The surface covered by this nanobody lay mainly along the first helix of a gammaproteobacterial cysteine methyltransferase, where exposed leucines sat among polar side chains, and extended onto neighbouring loops and helices.

Target sequence: MEPTKDQKIWQVVLLIPAGKVASYGQVADMAGLGRQARYIGRALGKLPPGHSVPWYRVLRSNGQIAFPEGSPTFLKQKELLEQEGVEVISGKVQMRQFRWQP

Starting nanobody: QVQLVESGGGVVQPGRSLRLSCAASGFTSNIELQGWYRQAPGKQRELVASINNIYGTINYADSVKGRFTISRDNSKNTMYLQMNSLKPEDTAVYYCATAIYDYTTGKRDGHWGQGTQVTVSS

The two are predicted to dock like this:
């Protein structure tokens, strides 16, 4: 059985270590999708309710949470990151410190 | 603490076989994904083979289908990659990886080994 593009993306995200983050572009590169980084958000949005895929570890390349500040999803992502010891200051993660460097 | 240690890499001639092992220690029984990725010089790290317990699938990259087989021995906490009919294009550092779900905290953590070199050349 061959994995779909969505499954390739989800598998990469599953492998991000706790306490680390990755950019959309990094996930796309590792999934073999190259310059299709915009599909990462779409693939993560297709996850069923109750999934455990750590979508919240994926950020913009500058460390910014991609959801509107104050929105429910923004607040959830910030909370989940902080539970893993990843600091979120003004909606942004310090990528020098927290970006996954495999 | 989960640790993954790869072994079995080396230098071989085209057409030969190698078997990679990934010994795991320090983890629970809740493994959601196990797999092998590889990275050739100047290339991005790519999936080679995976066992996905979430969807009940075993997946292979097109370039290795029919030649490579992923397997595991849960009694030894060890995953294997049997690599047959090796080609120069298979030259890369091979990494094992696992995604663990902690049922007590509900958190997922990804773990990677340090890699083992496979070189296929005359």

All structures and binding effects described here were computed, and none was measured. Numbering runs sequentially along each chain, without an antibody scheme. Each step was made on the best design so far, called the reference, and compared with it.

The first step, K107R/R108H in CDR3, raised predicted affinity. K107 had lacked a steady partner, whereas R107 lay against target E84, a plausible match of charges. H108 preserved the arginine's contacts with target S52, P54 and R57, while adding packing against L14 and a further hydrogen bond to S52. Either mutation could have been responsible, and both entered the reference.

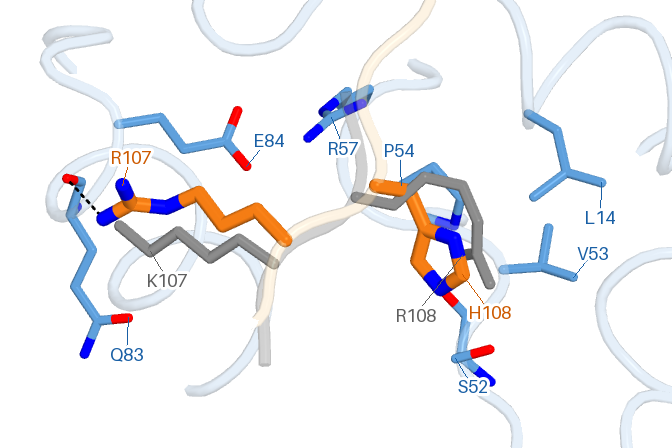
K107R/R108H is shown near target L14, S52, P54, R57 and E84, with old side chains gray, new ones orange and target residues blue. These views use one predicted model apiece and draw its polar contacts as dashes; the discussion ignores those that don't recur across predictions.

With L33A/S50N, the modelled interface deteriorated. In CDR1, L33 had rested on target Q11 and L15, but alanine held neither. In CDR2, N50 kept the serine's hydrogen bond to target Q11 and also packed against it. Lost hydrophobic cover was a likely cost, though the mutations were not separated. The pair was dropped.

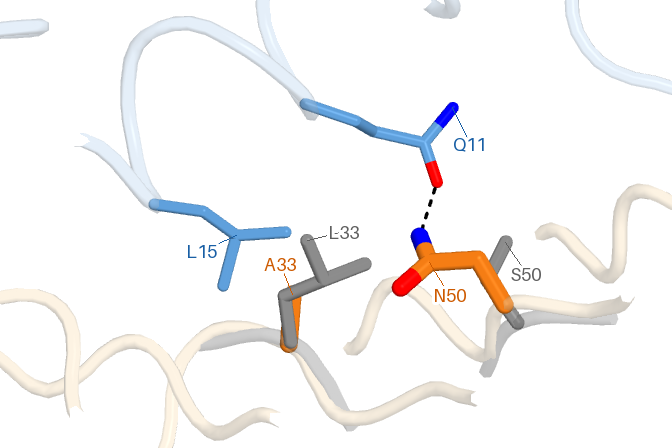
L33A/S50N is shown with target Q11 and L15.

G56D in CDR2 left predicted affinity about the same. The glycine had made no lasting contact, and the aspartate only grazed target M1, suggesting that a charge had little to do at this edge. The reference kept G56.

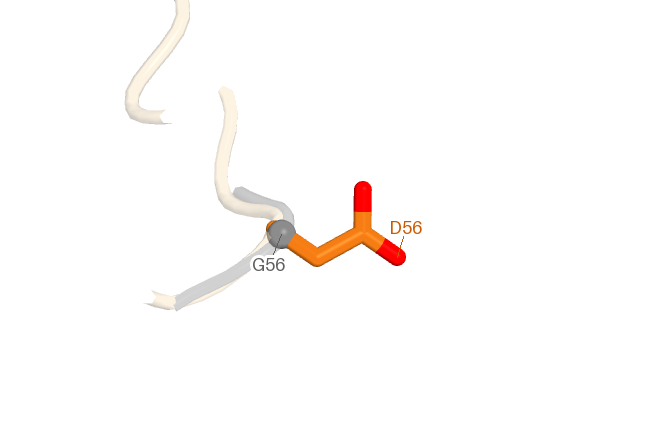
G56D is shown with no target residue close enough to draw.

Y55N/N59R, also in CDR2, greatly underperformed in silico and was discarded. Y55 had lain against target Q7 and W10, and N59 against target P3. The variant could not be placed reliably, so its contacts were unknown. Removing an aromatic ring, adding a long charged side chain, or both might have disturbed the fit.

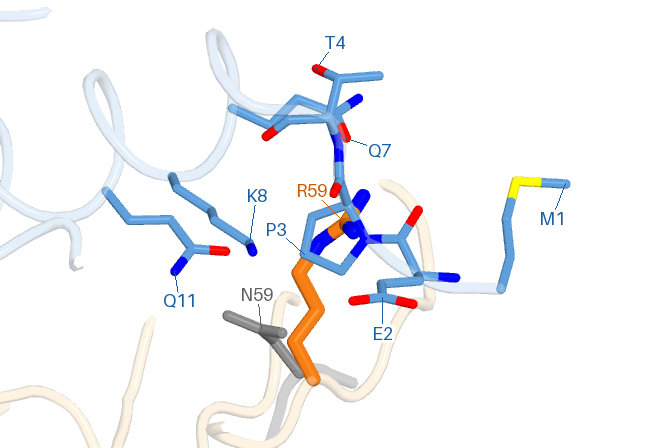
N59R is laid onto the earlier design's pose, near target M1, E2, P3, Q7 and K8.

After H108P, the modelled interaction got stronger. Proline gave up the histidine's contacts with target L14 and S52, but still packed against P54 and hydrogen-bonded through its own backbone to R57. Elsewhere, binder E32 gained a hydrogen bond to target S52, and binder D109 settled against target A18. The proline ring may have steadied CDR3 in this context, and P108 joined the reference.

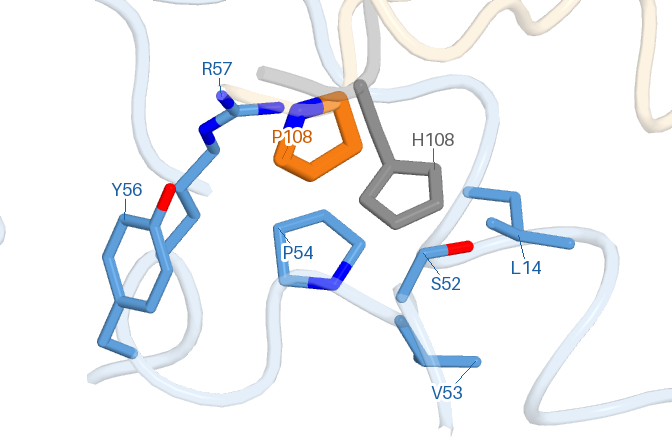
H108P is shown with target L14, S52, P54 and R57.

Predicted affinity was lower for Y101N in CDR3. The tyrosine had leaned on target S52, whereas asparagine found no steady partner, probably because it was too short to reach that loop. Y101 was retained.

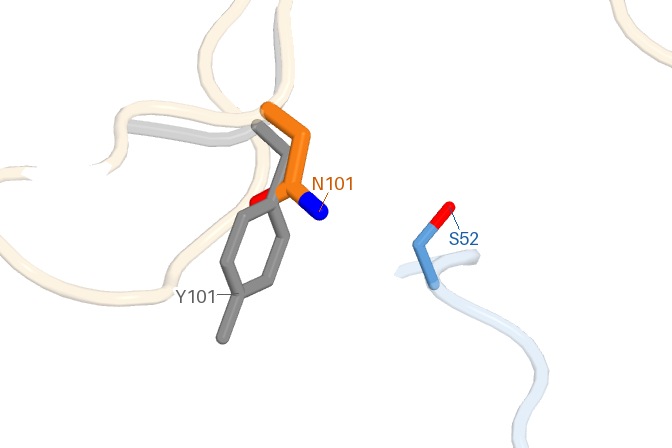
Y101N is shown beside target S52.

R107N/D109I made the modelled interaction much weaker. In the reference, R107 hydrogen-bonded to target Q83 and formed a salt bridge with E84, while D109 hydrogen-bonded to the backbone of target A18. Asparagine lacks arginine's reach and charge, and an isoleucine side chain cannot form hydrogen bonds. These were plausible causes only, since the variant had no dependable binding geometry. Neither mutation was kept.

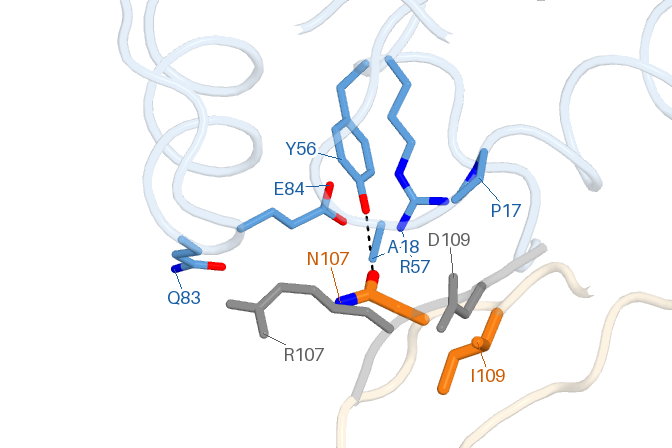
R107N/D109I is shown with target P17, A18, Q83 and E84.

I58V performed on a par with the reference in silico and was not adopted. Isoleucine had only brushed target M1, and valine made similarly faint contact with the target's first three residues, so the missing carbon apparently mattered little.

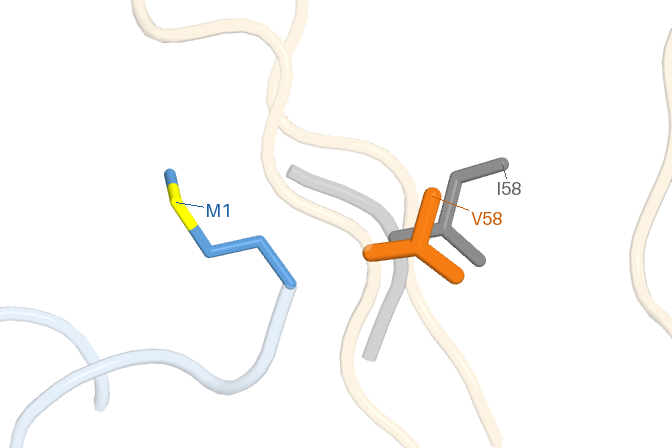
I58V is shown beside target M1.

Under Y55N/D109T, the modelled interface deteriorated sharply. N55 lost the ring's packing against target Q7 and W10. T109 preserved the hydrogen bond to the backbone of target A18 but no longer packed against that residue. Y55N had now appeared in two large losses, which cast suspicion on it without isolating its effect. The reference stood.

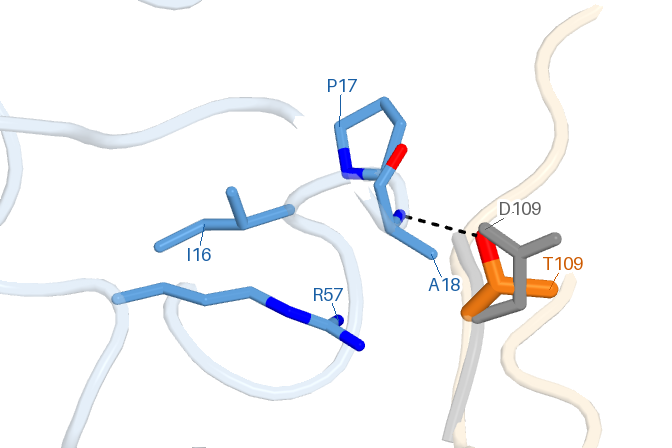
D109T is shown with target I16, P17, A18 and R57.

Y55F/A99G lowered predicted affinity. Phenylalanine still met target W10 but, lacking the hydroxyl, no longer engaged Q7. In CDR3, A99 had packed against target L14, whereas glycine merely skimmed L14 and L15. Either small deletion could have loosened the fit, and both were set aside.

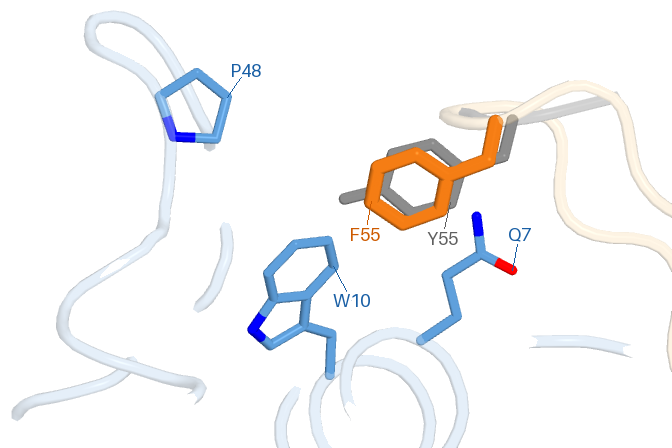
Y55F is shown with target Q7, W10 and P48.

The next step, S50Q/T98N, underperformed in silico and was not carried forward. Q50 hydrogen-bonded to target Q11 as serine had, and position 98 remained at the fringe of target L15, so the direct contacts did not explain the result. The effect may have been indirect, since binder A97 lost its packing against target L15 and binder R107 its bond to the backbone of target Q83.

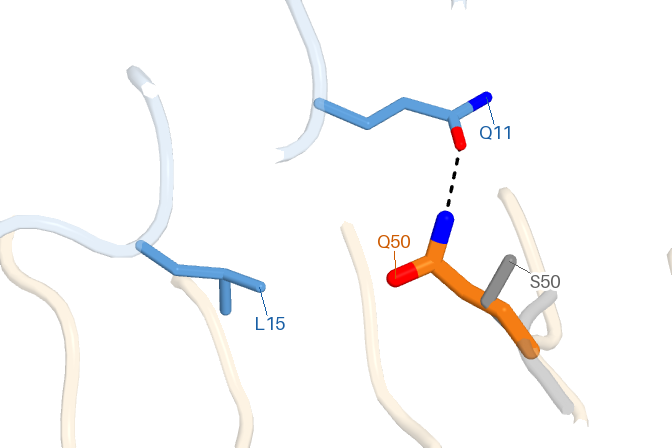
S50Q is shown with target Q11 and L15.

For E32M/P108Q, predicted affinity was far lower. M32 exchanged the glutamate's hydrogen bond to target S52 for packing against L14 and S52. Q108 kept the proline's contacts and added others to target S52, including a hydrogen bond to its backbone. The new contacts evidently did not compensate, perhaps for the lost carboxylate or for a change in loop shape. The reference was unchanged.

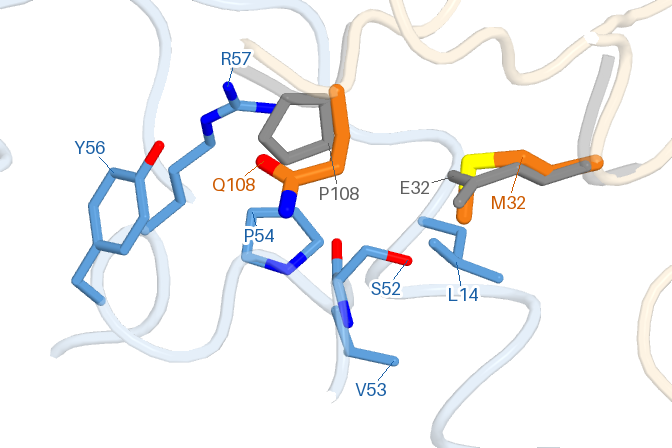
E32M/P108Q is shown with target L14, S52, P54 and R57.

S29G/L33V in CDR1 improved the modelled interface. Position 29 had no steady contact before or after, and V33 covered target Q11 and L15 as leucine had. The gains appeared in CDR2, where binder T57 met target E2 and P3, and binder I58 formed a backbone-to-backbone hydrogen bond with target M1. A smaller side chain or a more flexible loop may have allowed better seating. This variant became the reference.

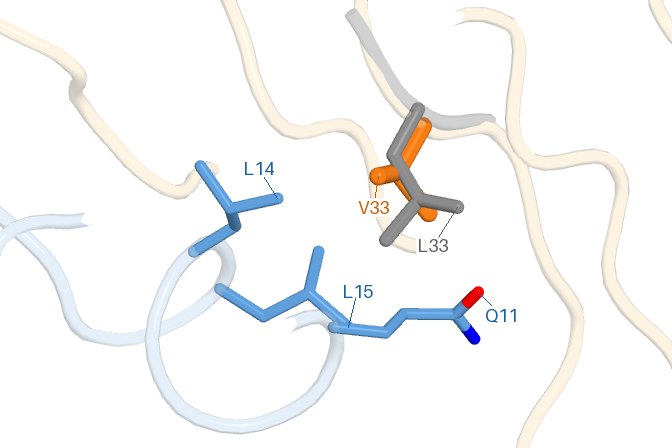
L33V is shown with target Q11, L14 and L15.

With N30R, the modelled interaction was essentially unchanged. Neither side chain engaged the target steadily from this CDR1 position, and N30 stayed.

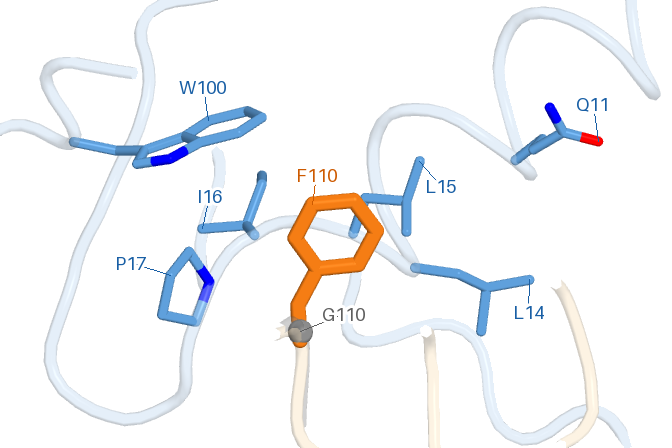
N30R is shown with no target residue near enough to draw.

G110F in CDR3 lowered predicted affinity severely. The glycine had sat in light contact with the target stretch from L14 to A18, and the variant yielded no trustworthy placement. There was probably no room for a phenyl ring, or the loop needed glycine's backbone freedom. G110 was kept.

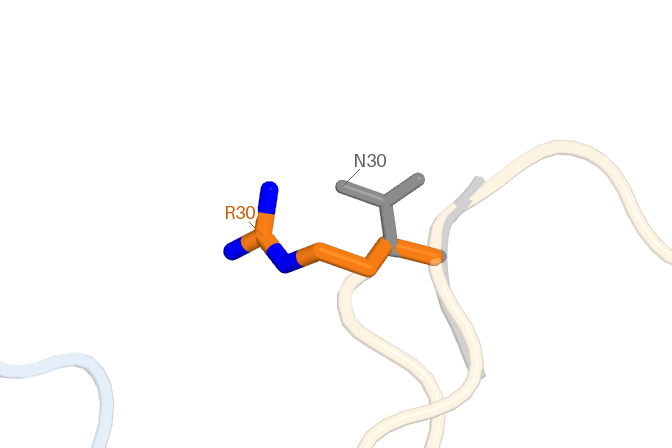
G110F is laid onto the earlier design's pose, near target L14, L15, I16, P17 and W100.

N59D/A99R underperformed by a wide margin in silico and was rejected. D59 lost the contact with target P3, while R99 left the alanine's place on target L14 and L15 and only grazed H51. The nanobody shifted, and its Y101 and P108 lost their contacts with target S52, P54 and R57. A bulky charge facing the leucines was a likely cause, although N59D may have contributed.

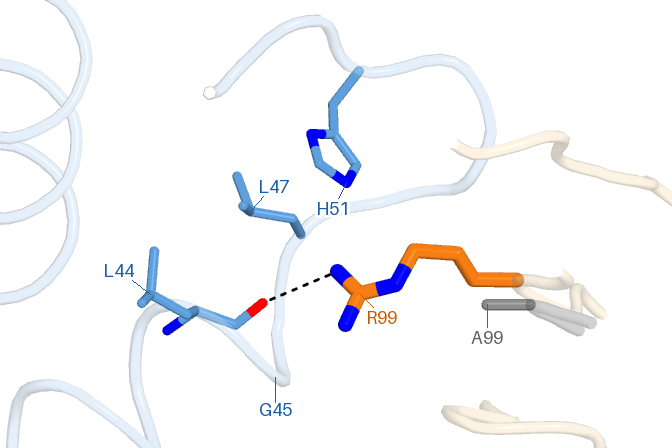
A99R is shown with the old binder laid onto the new pose, near target L44, G45, L47 and H51.

P108H made no appreciable difference to predicted affinity. Histidine traded packing against target P54 for L14, kept the backbone bond to R57 and hydrogen-bonded to S52, while binder E32 lost its own bond to that serine. Proline's earlier advantage thus seemed to depend on the surrounding sequence. P108 remained.

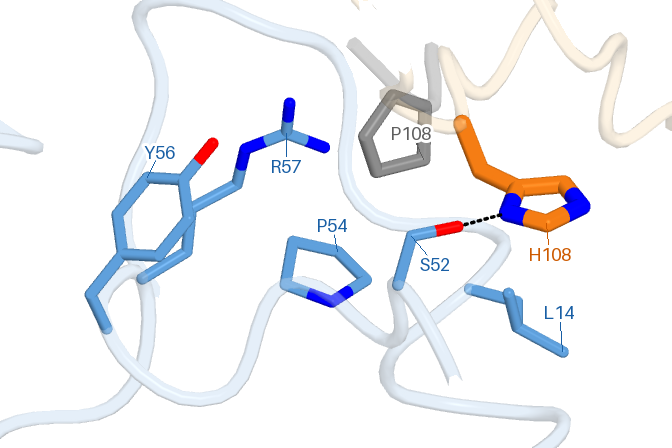
P108H is shown with target L14, S52, P54 and R57.

The best design overall carried S29G/L33V/K107R/R108P relative to the start. Its predicted affinity was far higher than that of the starting nanobody, and its interface was modelled with confidence.

Final nanobody: QVQLVESGGGVVQPGRSLRLSCAASGFTGNIEVQGWYRQAPGKQRELVASINNIYGTINYADSVKGRFTISRDNSKNTMYLQMNSLKPEDTAVYYCATAIYDYTTGRPDGHWGQGTQVTVSS

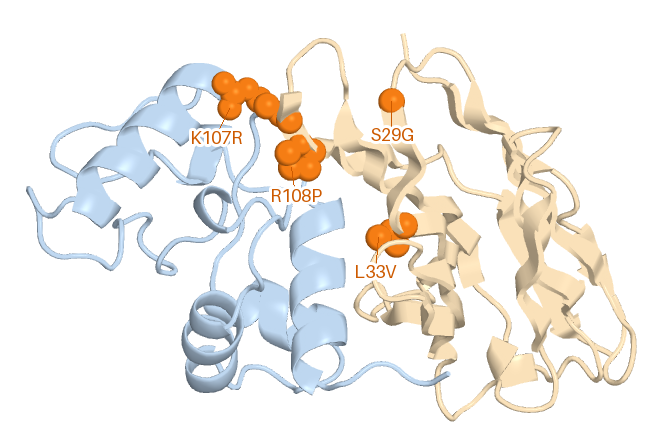
The final complex is shown with the target pale blue, the binder pale orange and side chains that differ from the start as orange spheres.

Taken together, the predictions favored close nonpolar cover of target L14 and L15, supplied by compact binder residues V33 and A99 alongside I54 and framework Y37 and W112. They favored tyrosine at binder position 55, against target Q7 and W10, and at 101, against target S52. The preferred polar pairings were binder E32 with target S52, S50 with target Q11, R107 with target Q83 and E84, and D109 with the backbone of target A18. At binder position 108, proline and histidine served about equally in the final background.

The predictions disfavored bulk at binder position 110 and a short polar replacement at 101, both tested alone. Less certainly, because the mutations came in pairs, they argued against trimming 33 to alanine, putting glycine or arginine at 99, removing the ring at 55, or giving up the charged side chains at 32, 107 and 109.